Interviewer: The target is a PanM family protein from Gammaproteobacteria, possibly just one domain.

Target sequence: MVKANAKTLEEQPSWLVDLHKIYTEGFVASPASFPASFENAPDFIDETLMQPNCWFAGALFNDHLLGAVLVTETANSWQLSCLNVRKVTQRRGVATRLLTLLAAQAEENSLPLCITKVENNAAVEALVGKLATIINQ

Starting minibinder, 81 residues: SASEIMSEAIETIRRILSDPNPPIEAVSASILFLLEFLDENAGQEGEDAITDEQRRQGSELFSELMARFEELEARERRAAQ

Structure prediction before any mutation:
Amino acid sequence: MVKANAKTLEEQPSWLVDLHKIYTEGFVASPASFPASFENAPDFIDETLMQPNCWFAGALFNDHLLGAVLVTETANSWQLSCLNVRKVTQRRGVATRLLTLLAAQAEENSLPLCITKVENNAAVEALVGKLATIINQ
Amino acid sequence: SASEIMSEAIETIRRILSDPNPPIEAVSASILFLLEFLDENAGQEGEDAITDEQRRQGSELFSELMARFEELEARERRAAQ
């Protein structure tokens, strides 16, 4: 797992390319799962990276980001949204691995990890039930 | 053995990549195999474990397969237009 913010993506431009691929696929597959103010992945990514309390947690395999989730830091928790996995690697445990590692990091920072339910998603529900440290809000 | 399986996989994947128009399913299956197999064998040691050279080759092939998959997907999108 890697933390992808404006600074790290400047150092690793290939991860920014991968983020665009992940979220372009996500906007095609489920546009309603994104805030309505964003029409496309570039706008979503650019606006997110301008926020100092927002960053992407990326699942890195062999120098490729295969999945990402938006982390919004609050005083009391890390809020997760927009969990997306590259189409080619979906249903292969990328999301589970990403959330498992992210939960461990949030615990190391003494913060609860919260996930916002955007739609009824059986895969996400199964994952949350398996990871007792993630709070489904 | 893991080393023998990886040797055969590398050979097969190189054949797929040498094809100018491989089935997209063959490319995606190769990506998924490498994702799972390299992950399962990441820390293994011993006589039958995959070698450092095989890890390097697998990583290189994974990147090539990802690029090829994107090309094939883009081609399919253009054909649907």
């Amino acid at each position: 797992m890697v933390k992808a913010n404006a600074k790290t993506l400047e150092e690793q431009p290939s991860w920014l390319v991968d983020l665009h691929k992940i979220y372009t696929e996500g906007f095609v597959a489920s546009p309603a799962s994104f805030p309505a103010s964003f029409e496309n992945a570039p706008d979503f990514i650019d606006e997110t990276l301008m926020q100092p309390n927002c960053w992407f947690a990326g699942a890195l395999f062999n120098d490729h980001l295969l999945g990402a989730v938006l982390v919004t830091e609050t005083a009391n928790s890390w809020q997760l949204s927009c969990l997306n996995v590259r189409k080619v690697t979906q249903r292969r445990g990328v999301a589970t691995r990403l959330l498992t590692l992210l939960a461990a990091q949030a615990e190391e920072n003494s913060l609860p990890l919260c996930i916002t339910k955007v739609e009824n998603n059986a895969a996400v529900e199964a994952l949350v039930g398996k990871l007792a440290t993630i709070i489904n809000q | 053995s893991a080393s023998e399986i990886m040797s055969e996989a590398i050979e097969t994947i190189r054949r797929i990549l040498s094809d100018p128009n491989p089935p997209i399913e063959a490319v995606s299956a190769s990506i998924l195999f490498l994702l799972e197999f390299l992950d399962e064998n990441a820390g293994q040691e011993g006589e039958d474990a995959i070698t450092d050279e095989q890890r390097r080759q697998g990583s290189e092939l994974f990147s090539e397969l990802m690029a090829r998959f994107e090309e094939l997907e883009a081609r399919e999108r253009r054909a649907a237009q």

Where does it sit?

Designer: Its second and third helices cover the target's strand residues F61, H64 and L66 and a loop carrying V88 and T89, with charged side chains nearby. Every structure and outcome here is computed, not measured in an assay.

Interviewer: Give a verdict on the binder mutant L32H with G58S: tighter, looser or the same?

Designer: Predicted to be about the same. In helix 2, L32 rests on the target's T89 and R92; histidine leaves T89 but hydrogen-bonds to R92 and the V88 backbone. S58 grazes target N62, while binder S59 loses its hydrogen bonds there. Gains and losses may cancel, and the starting design remains the running best.

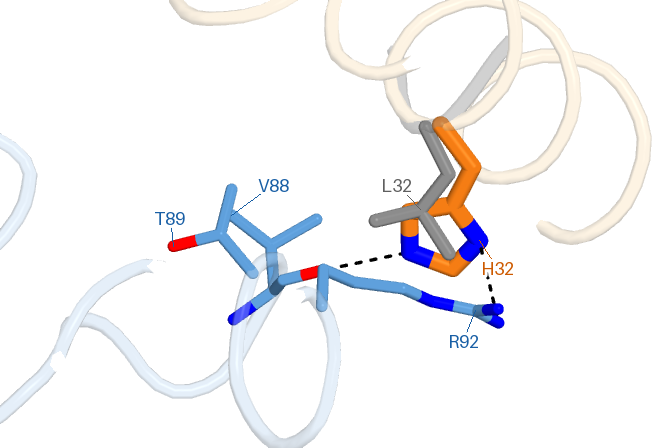
L32H near target V88, T89 and R92, with the old side chain gray, the new one orange and target residues blue. These views use one predicted model apiece and draw its polar contacts as dashes; the text follows the consensus of the predictions, so the two can differ.

Interviewer: After S59K and A67D, is binding more or less avid?

Designer: Far more avid, the predictions say. In helix 3, K59 trades serine's hydrogen bonds to target N62 for packing against N62 and D63 and a salt bridge to D63. D67 pairs with target K21, where alanine had no steady contact. Charge pairing probably outweighs the packing that binder L38 and F62 lose on target F61, though neither substitution can take sole credit. Both carry forward into the running best.

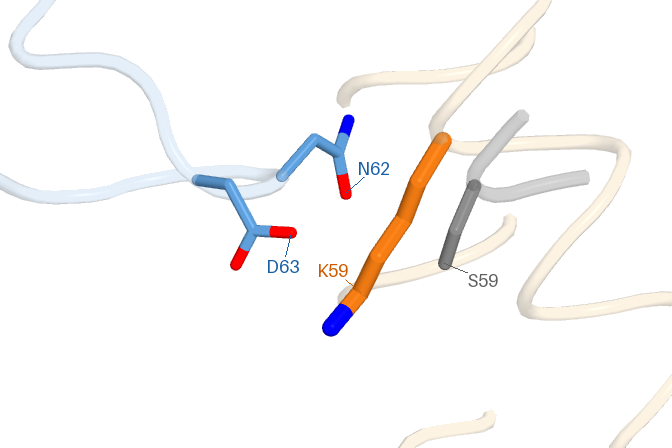
S59K beside target N62 and D63.

Interviewer: What is the expected effect of L35V with R75E?

Designer: Greatly diminished binding. Binder L35 spans the target's F61 and T89, whereas the shorter valine reaches only F61. Position 75 has no steady contact either way, so I suspect the lost packing, despite a new hydrogen bond from binder L34 to the target's N62 backbone.

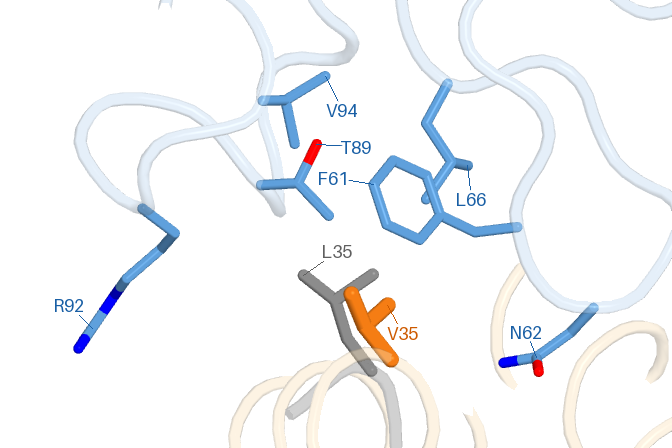
L35V among target F61, T89 and their neighbors.

Interviewer: Do L32E and L34V weaken the interaction?

Designer: Yes, sharply in the prediction, with no reliable bound arrangement. Binder L32 had packed against target T89 and R92, while L34 only brushed N62. Glutamate might pair with arginine, but it gives up a nonpolar surface, and valine is less comfortable in a helix.

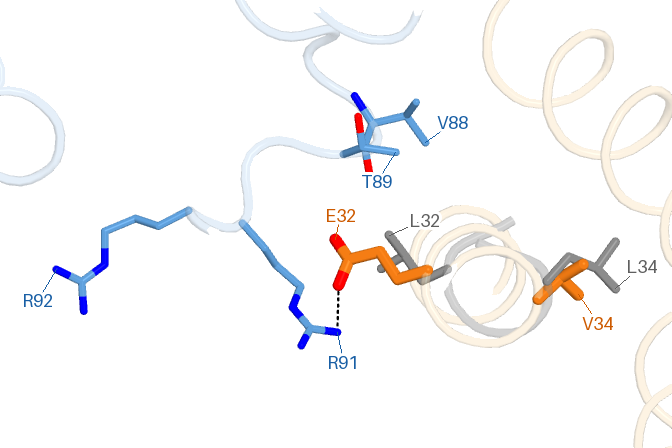
L32E and L34V near target V88, T89 and R92.

Interviewer: Do E36L and E70F hold the target more firmly than the running best does?

Designer: No, far less firmly as modelled, and the placement is uncertain. Binder E36 had paired with target R92, and E70 with K21 and R86. Hydrophobic replacements cannot form those salt bridges, which plausibly explains the loss.

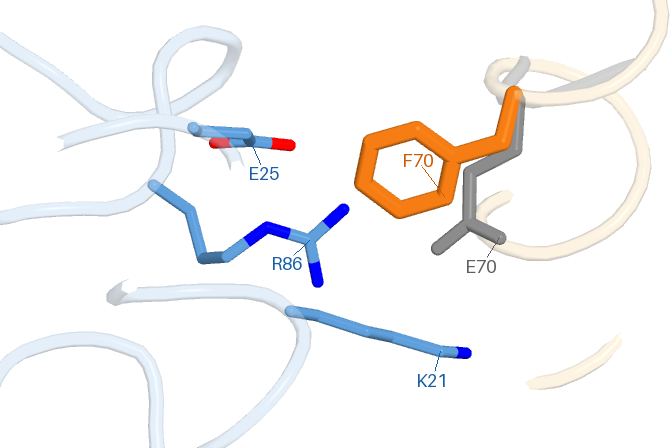
E70F laid onto the earlier design's pose, near target K21, E25 and R86.

Interviewer: Tighter, looser or the same with S28I and F62S?

Designer: Predicted much looser, without a dependable pose. Binder S28 only skimmed target V88, but F62 lay across N62, H64 and L66. Serine cannot cover that area, making the missing ring the likelier cause.

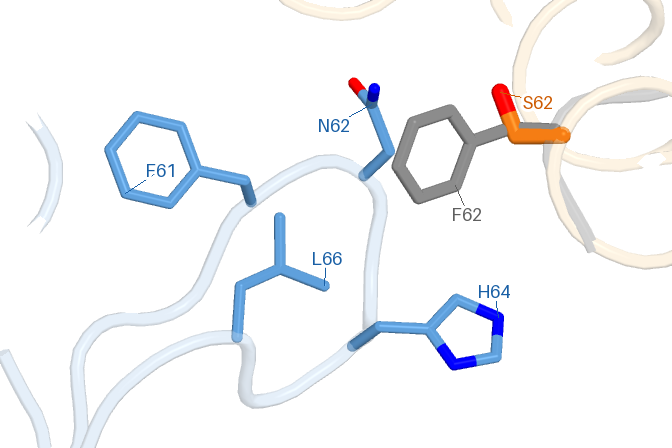
F62S laid onto the earlier design's pose, facing target F61, N62, H64 and L66.

Interviewer: More or less avid after E36L and F69L?

Designer: Much less, it seems from the model, which cannot settle the binder in place. The acid facing target R92 goes again, along with the ring resting on target V88. Their separate costs are unknown.

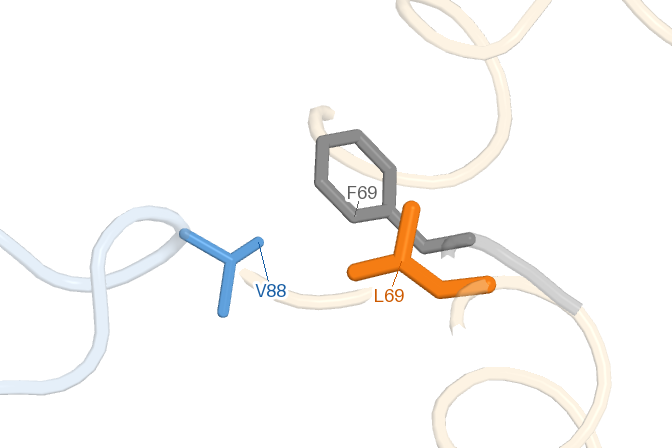
F69L beside target V88.

Interviewer: What should we expect from L35E with F62L?

Designer: Much weaker predicted binding, and no trustworthy pose. Glutamate puts a charge where leucine met target F61 and T89, and burying charge is usually costly. The leucine at binder position 62 also offers the target's H64 and L66 less surface than phenylalanine.

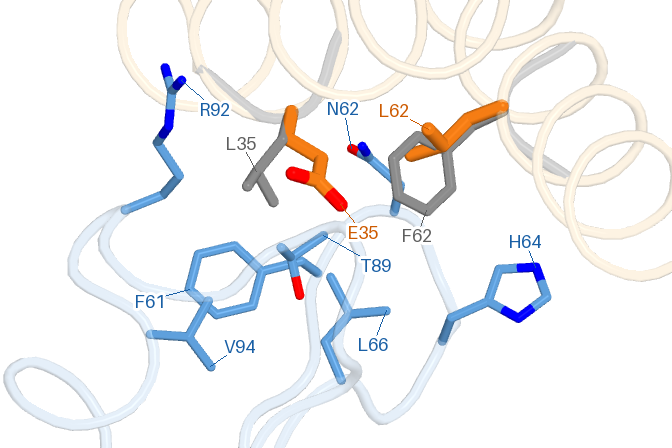
L35E and F62L laid onto the earlier design's pose, near target F61, H64, L66 and T89.

Interviewer: Is the interaction weakened by E36D and K59Q?

Designer: Yes, greatly, by prediction. D36 keeps the salt bridge to target R92. Neutral Q59 packs against target N62 and hydrogen-bonds to its backbone, but loses D63. Binder F62 regains target F61, so the broken charge pair is my main suspect, though the shorter acid may contribute.

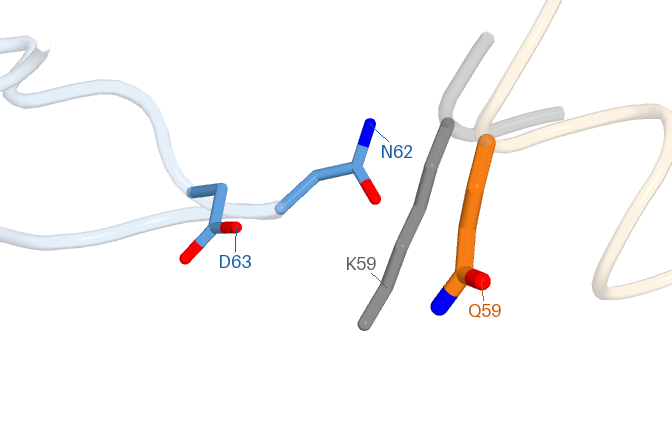
K59Q beside target N62 and D63.

Interviewer: Is the grip firmer with L38N and E73H?

Designer: No, it is computed to be far weaker, with no clear pose. Polar asparagine replaces a leucine that packed against target N62. Binder E73 sat near the target's like-charged E25 but paired with K87, so histidine may sacrifice more attraction than it relieves repulsion.

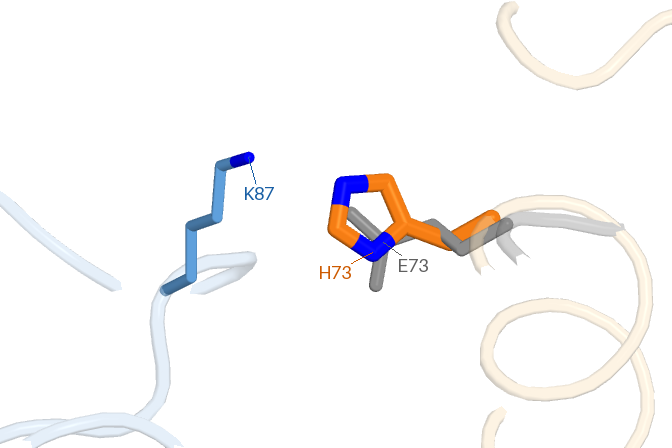
E73H laid onto the earlier design's pose, near target K87.

Interviewer: Your verdict on L38I with D39E?

Designer: Much looser, the model says. Isoleucine only grazes target N62, where leucine packed. E39 preserves aspartate's salt bridge to target R97 and adds packing on F61. These small changes do not explain so large a drop.

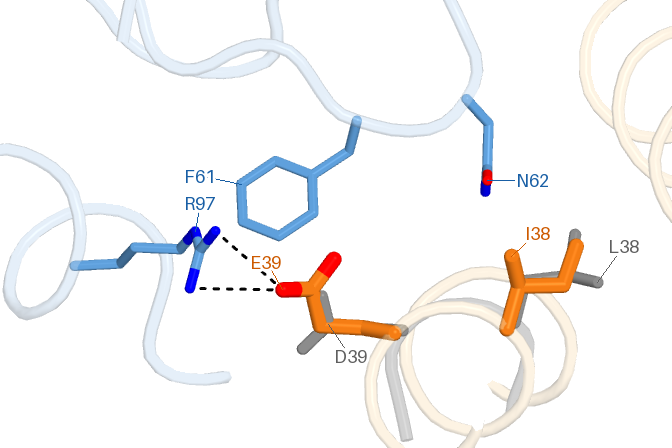
L38I and D39E near target F61, N62 and R97.

Interviewer: Does avidity rise or fall after L35Y and M66L?

Designer: It is predicted to fall steeply. Tyrosine keeps target F61 but exchanges T89 for L66, and binder residue 66 moves from target V88 to H64. Binder K59 also loses target D63, bonding to the N62 backbone instead. The binder may be shifting away from the V88 loop.

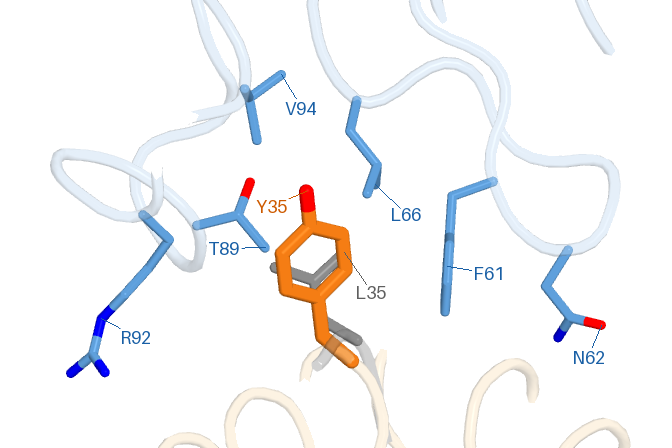
L35Y among target F61, L66, T89 and their neighbors.

Interviewer: And the expected effect of E36W with K59R?

Designer: A large loss of predicted binding, with the pose in doubt. Tryptophan removes the salt bridge to target R92. Arginine could in principle pair with target D63 as lysine did, so this mutant says little about arginine alone.

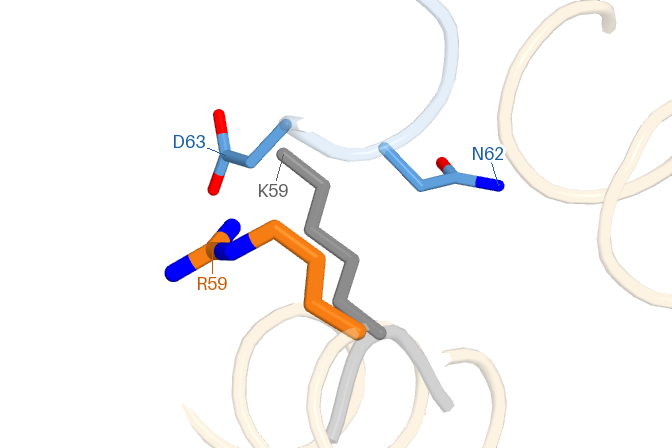
K59R near target N62 and D63.

Interviewer: Do M66F and D67N weaken things?

Designer: Yes, severely in the model, which finds no convincing placement. A rigid ring replaces the flexible methionine against target V88, and asparagine removes the charge paired with target K21. Either could be responsible.

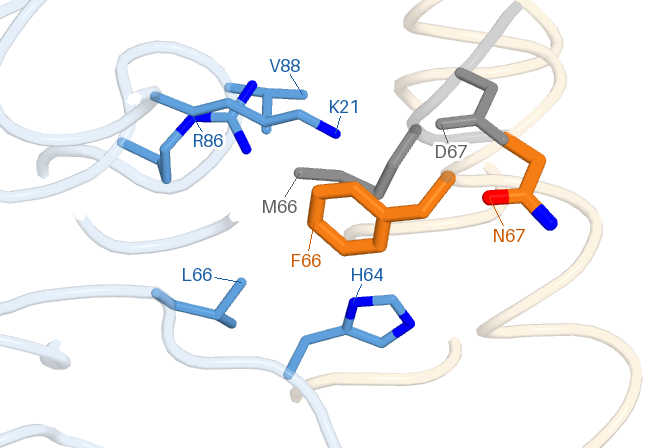
M66F and D67N near target K21, H64 and V88.

Interviewer: Is the target held more firmly with E36W and S63Y?

Designer: No, far less firmly by prediction, and the pose is unresolved. Target R92 again loses its partner, while bulky tyrosine may not fit where serine hydrogen-bonded to target H64.

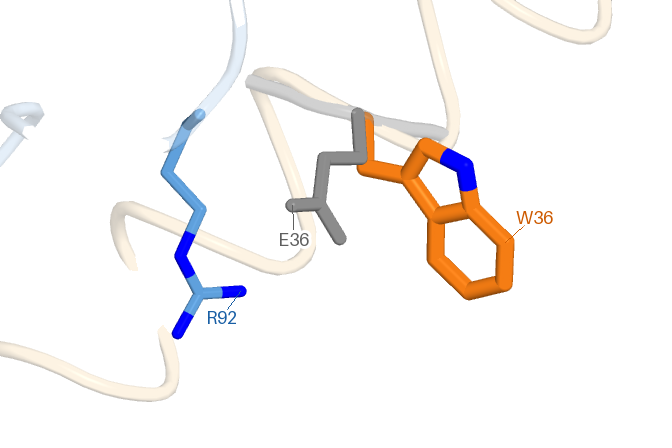
E36W laid onto the earlier design's pose, beside target R92.

Interviewer: Tighter, looser or the same for L35V with E70D?

Designer: Looser, as predicted. Valine again keeps target F61 and loses T89. D70 retains the salt bridges to target K21 and R86, but stops packing on K21 and lies near the like-charged E25. The recurring loss with valine suggests that leucine's reach matters.

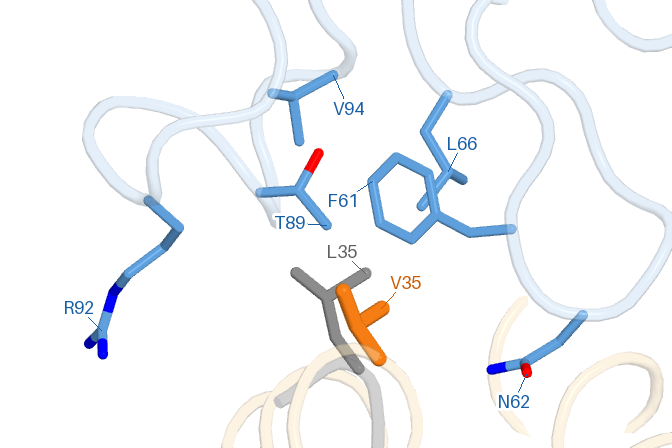
L35V near target F61, T89 and their neighbors.

Interviewer: More or less avid with L35A and E70Q?

Designer: Much less in the prediction, with no secure pose. Alanine removes most of the side chain that met target F61 and T89, and glutamine lacks the charge to form salt bridges with K21 and R86.

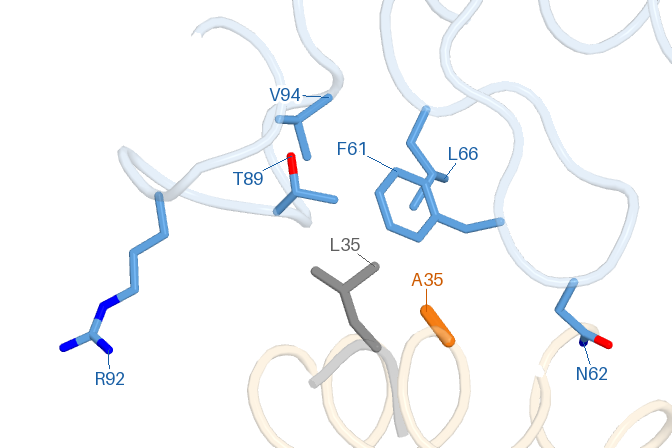
L35A facing target F61, T89 and their neighbors.

Interviewer: What effect is expected from A42E with E70D?

Designer: Enhanced binding is expected, so this becomes the running best. Binder position 42, in a loop, makes no steady contact before or after. D70 again pairs with target K21 and R86, giving up packing on K21 and sitting near E25. This time L35 is intact, but the contacts do not explain the gain or show which substitution supplies it.

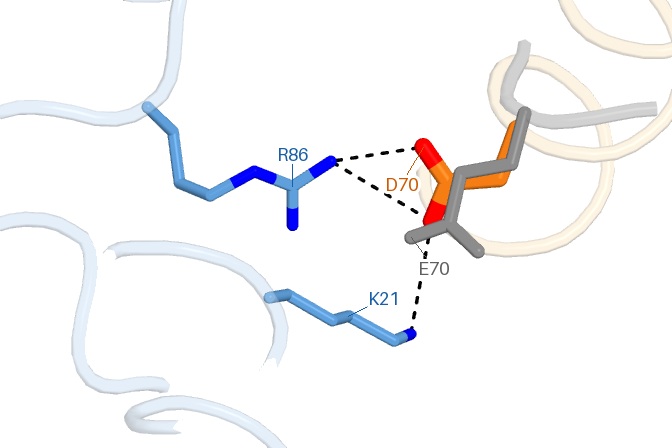
E70D beside target K21 and R86.

Interviewer: Which design is best overall?

Designer: That one, carrying A42E, S59K, A67D and E70D. Its predicted binding is far better than the start's, and its interface is confidently modelled.

Final sequence: SASEIMSEAIETIRRILSDPNPPIEAVSASILFLLEFLDENEGQEGEDAITDEQRRQGKELFSELMDRFDELEARERRAAQ

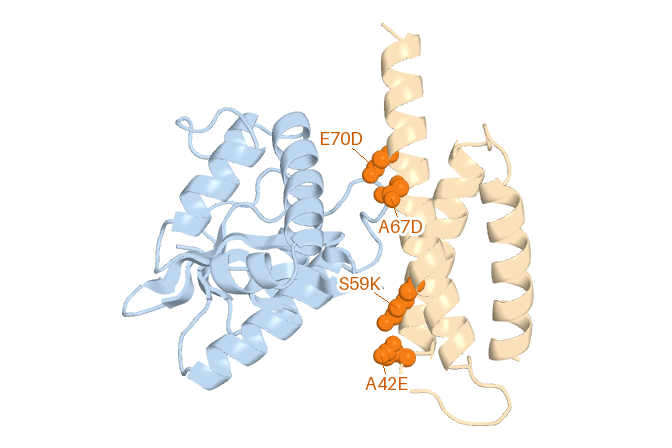
The whole final complex, with the target pale blue, the binder pale orange and side chains that differ from the start as orange spheres.

Interviewer: So what does this target want from a binder?

Designer: The predictions favor a hydrophobic center ringed by matched charges. Binder L35 spans target F61 and T89, F62 covers N62, H64 and L66, and I31, M66 and F69 gather around V88. L32 meets T89 and R92, though histidine appears tolerable there, and a small serine at 63 hydrogen-bonds to H64.

Around the rim, they favor binder acids at 36 for target R92, 39 for R97, 67 for K21 and 70 for K21 and R86, plus lysine at 59 for D63. They disfavor neutralizing those charges, reshaping L35 or L38, or shrinking F62. Since the substitutions came in pairs, these preferences remain inferences.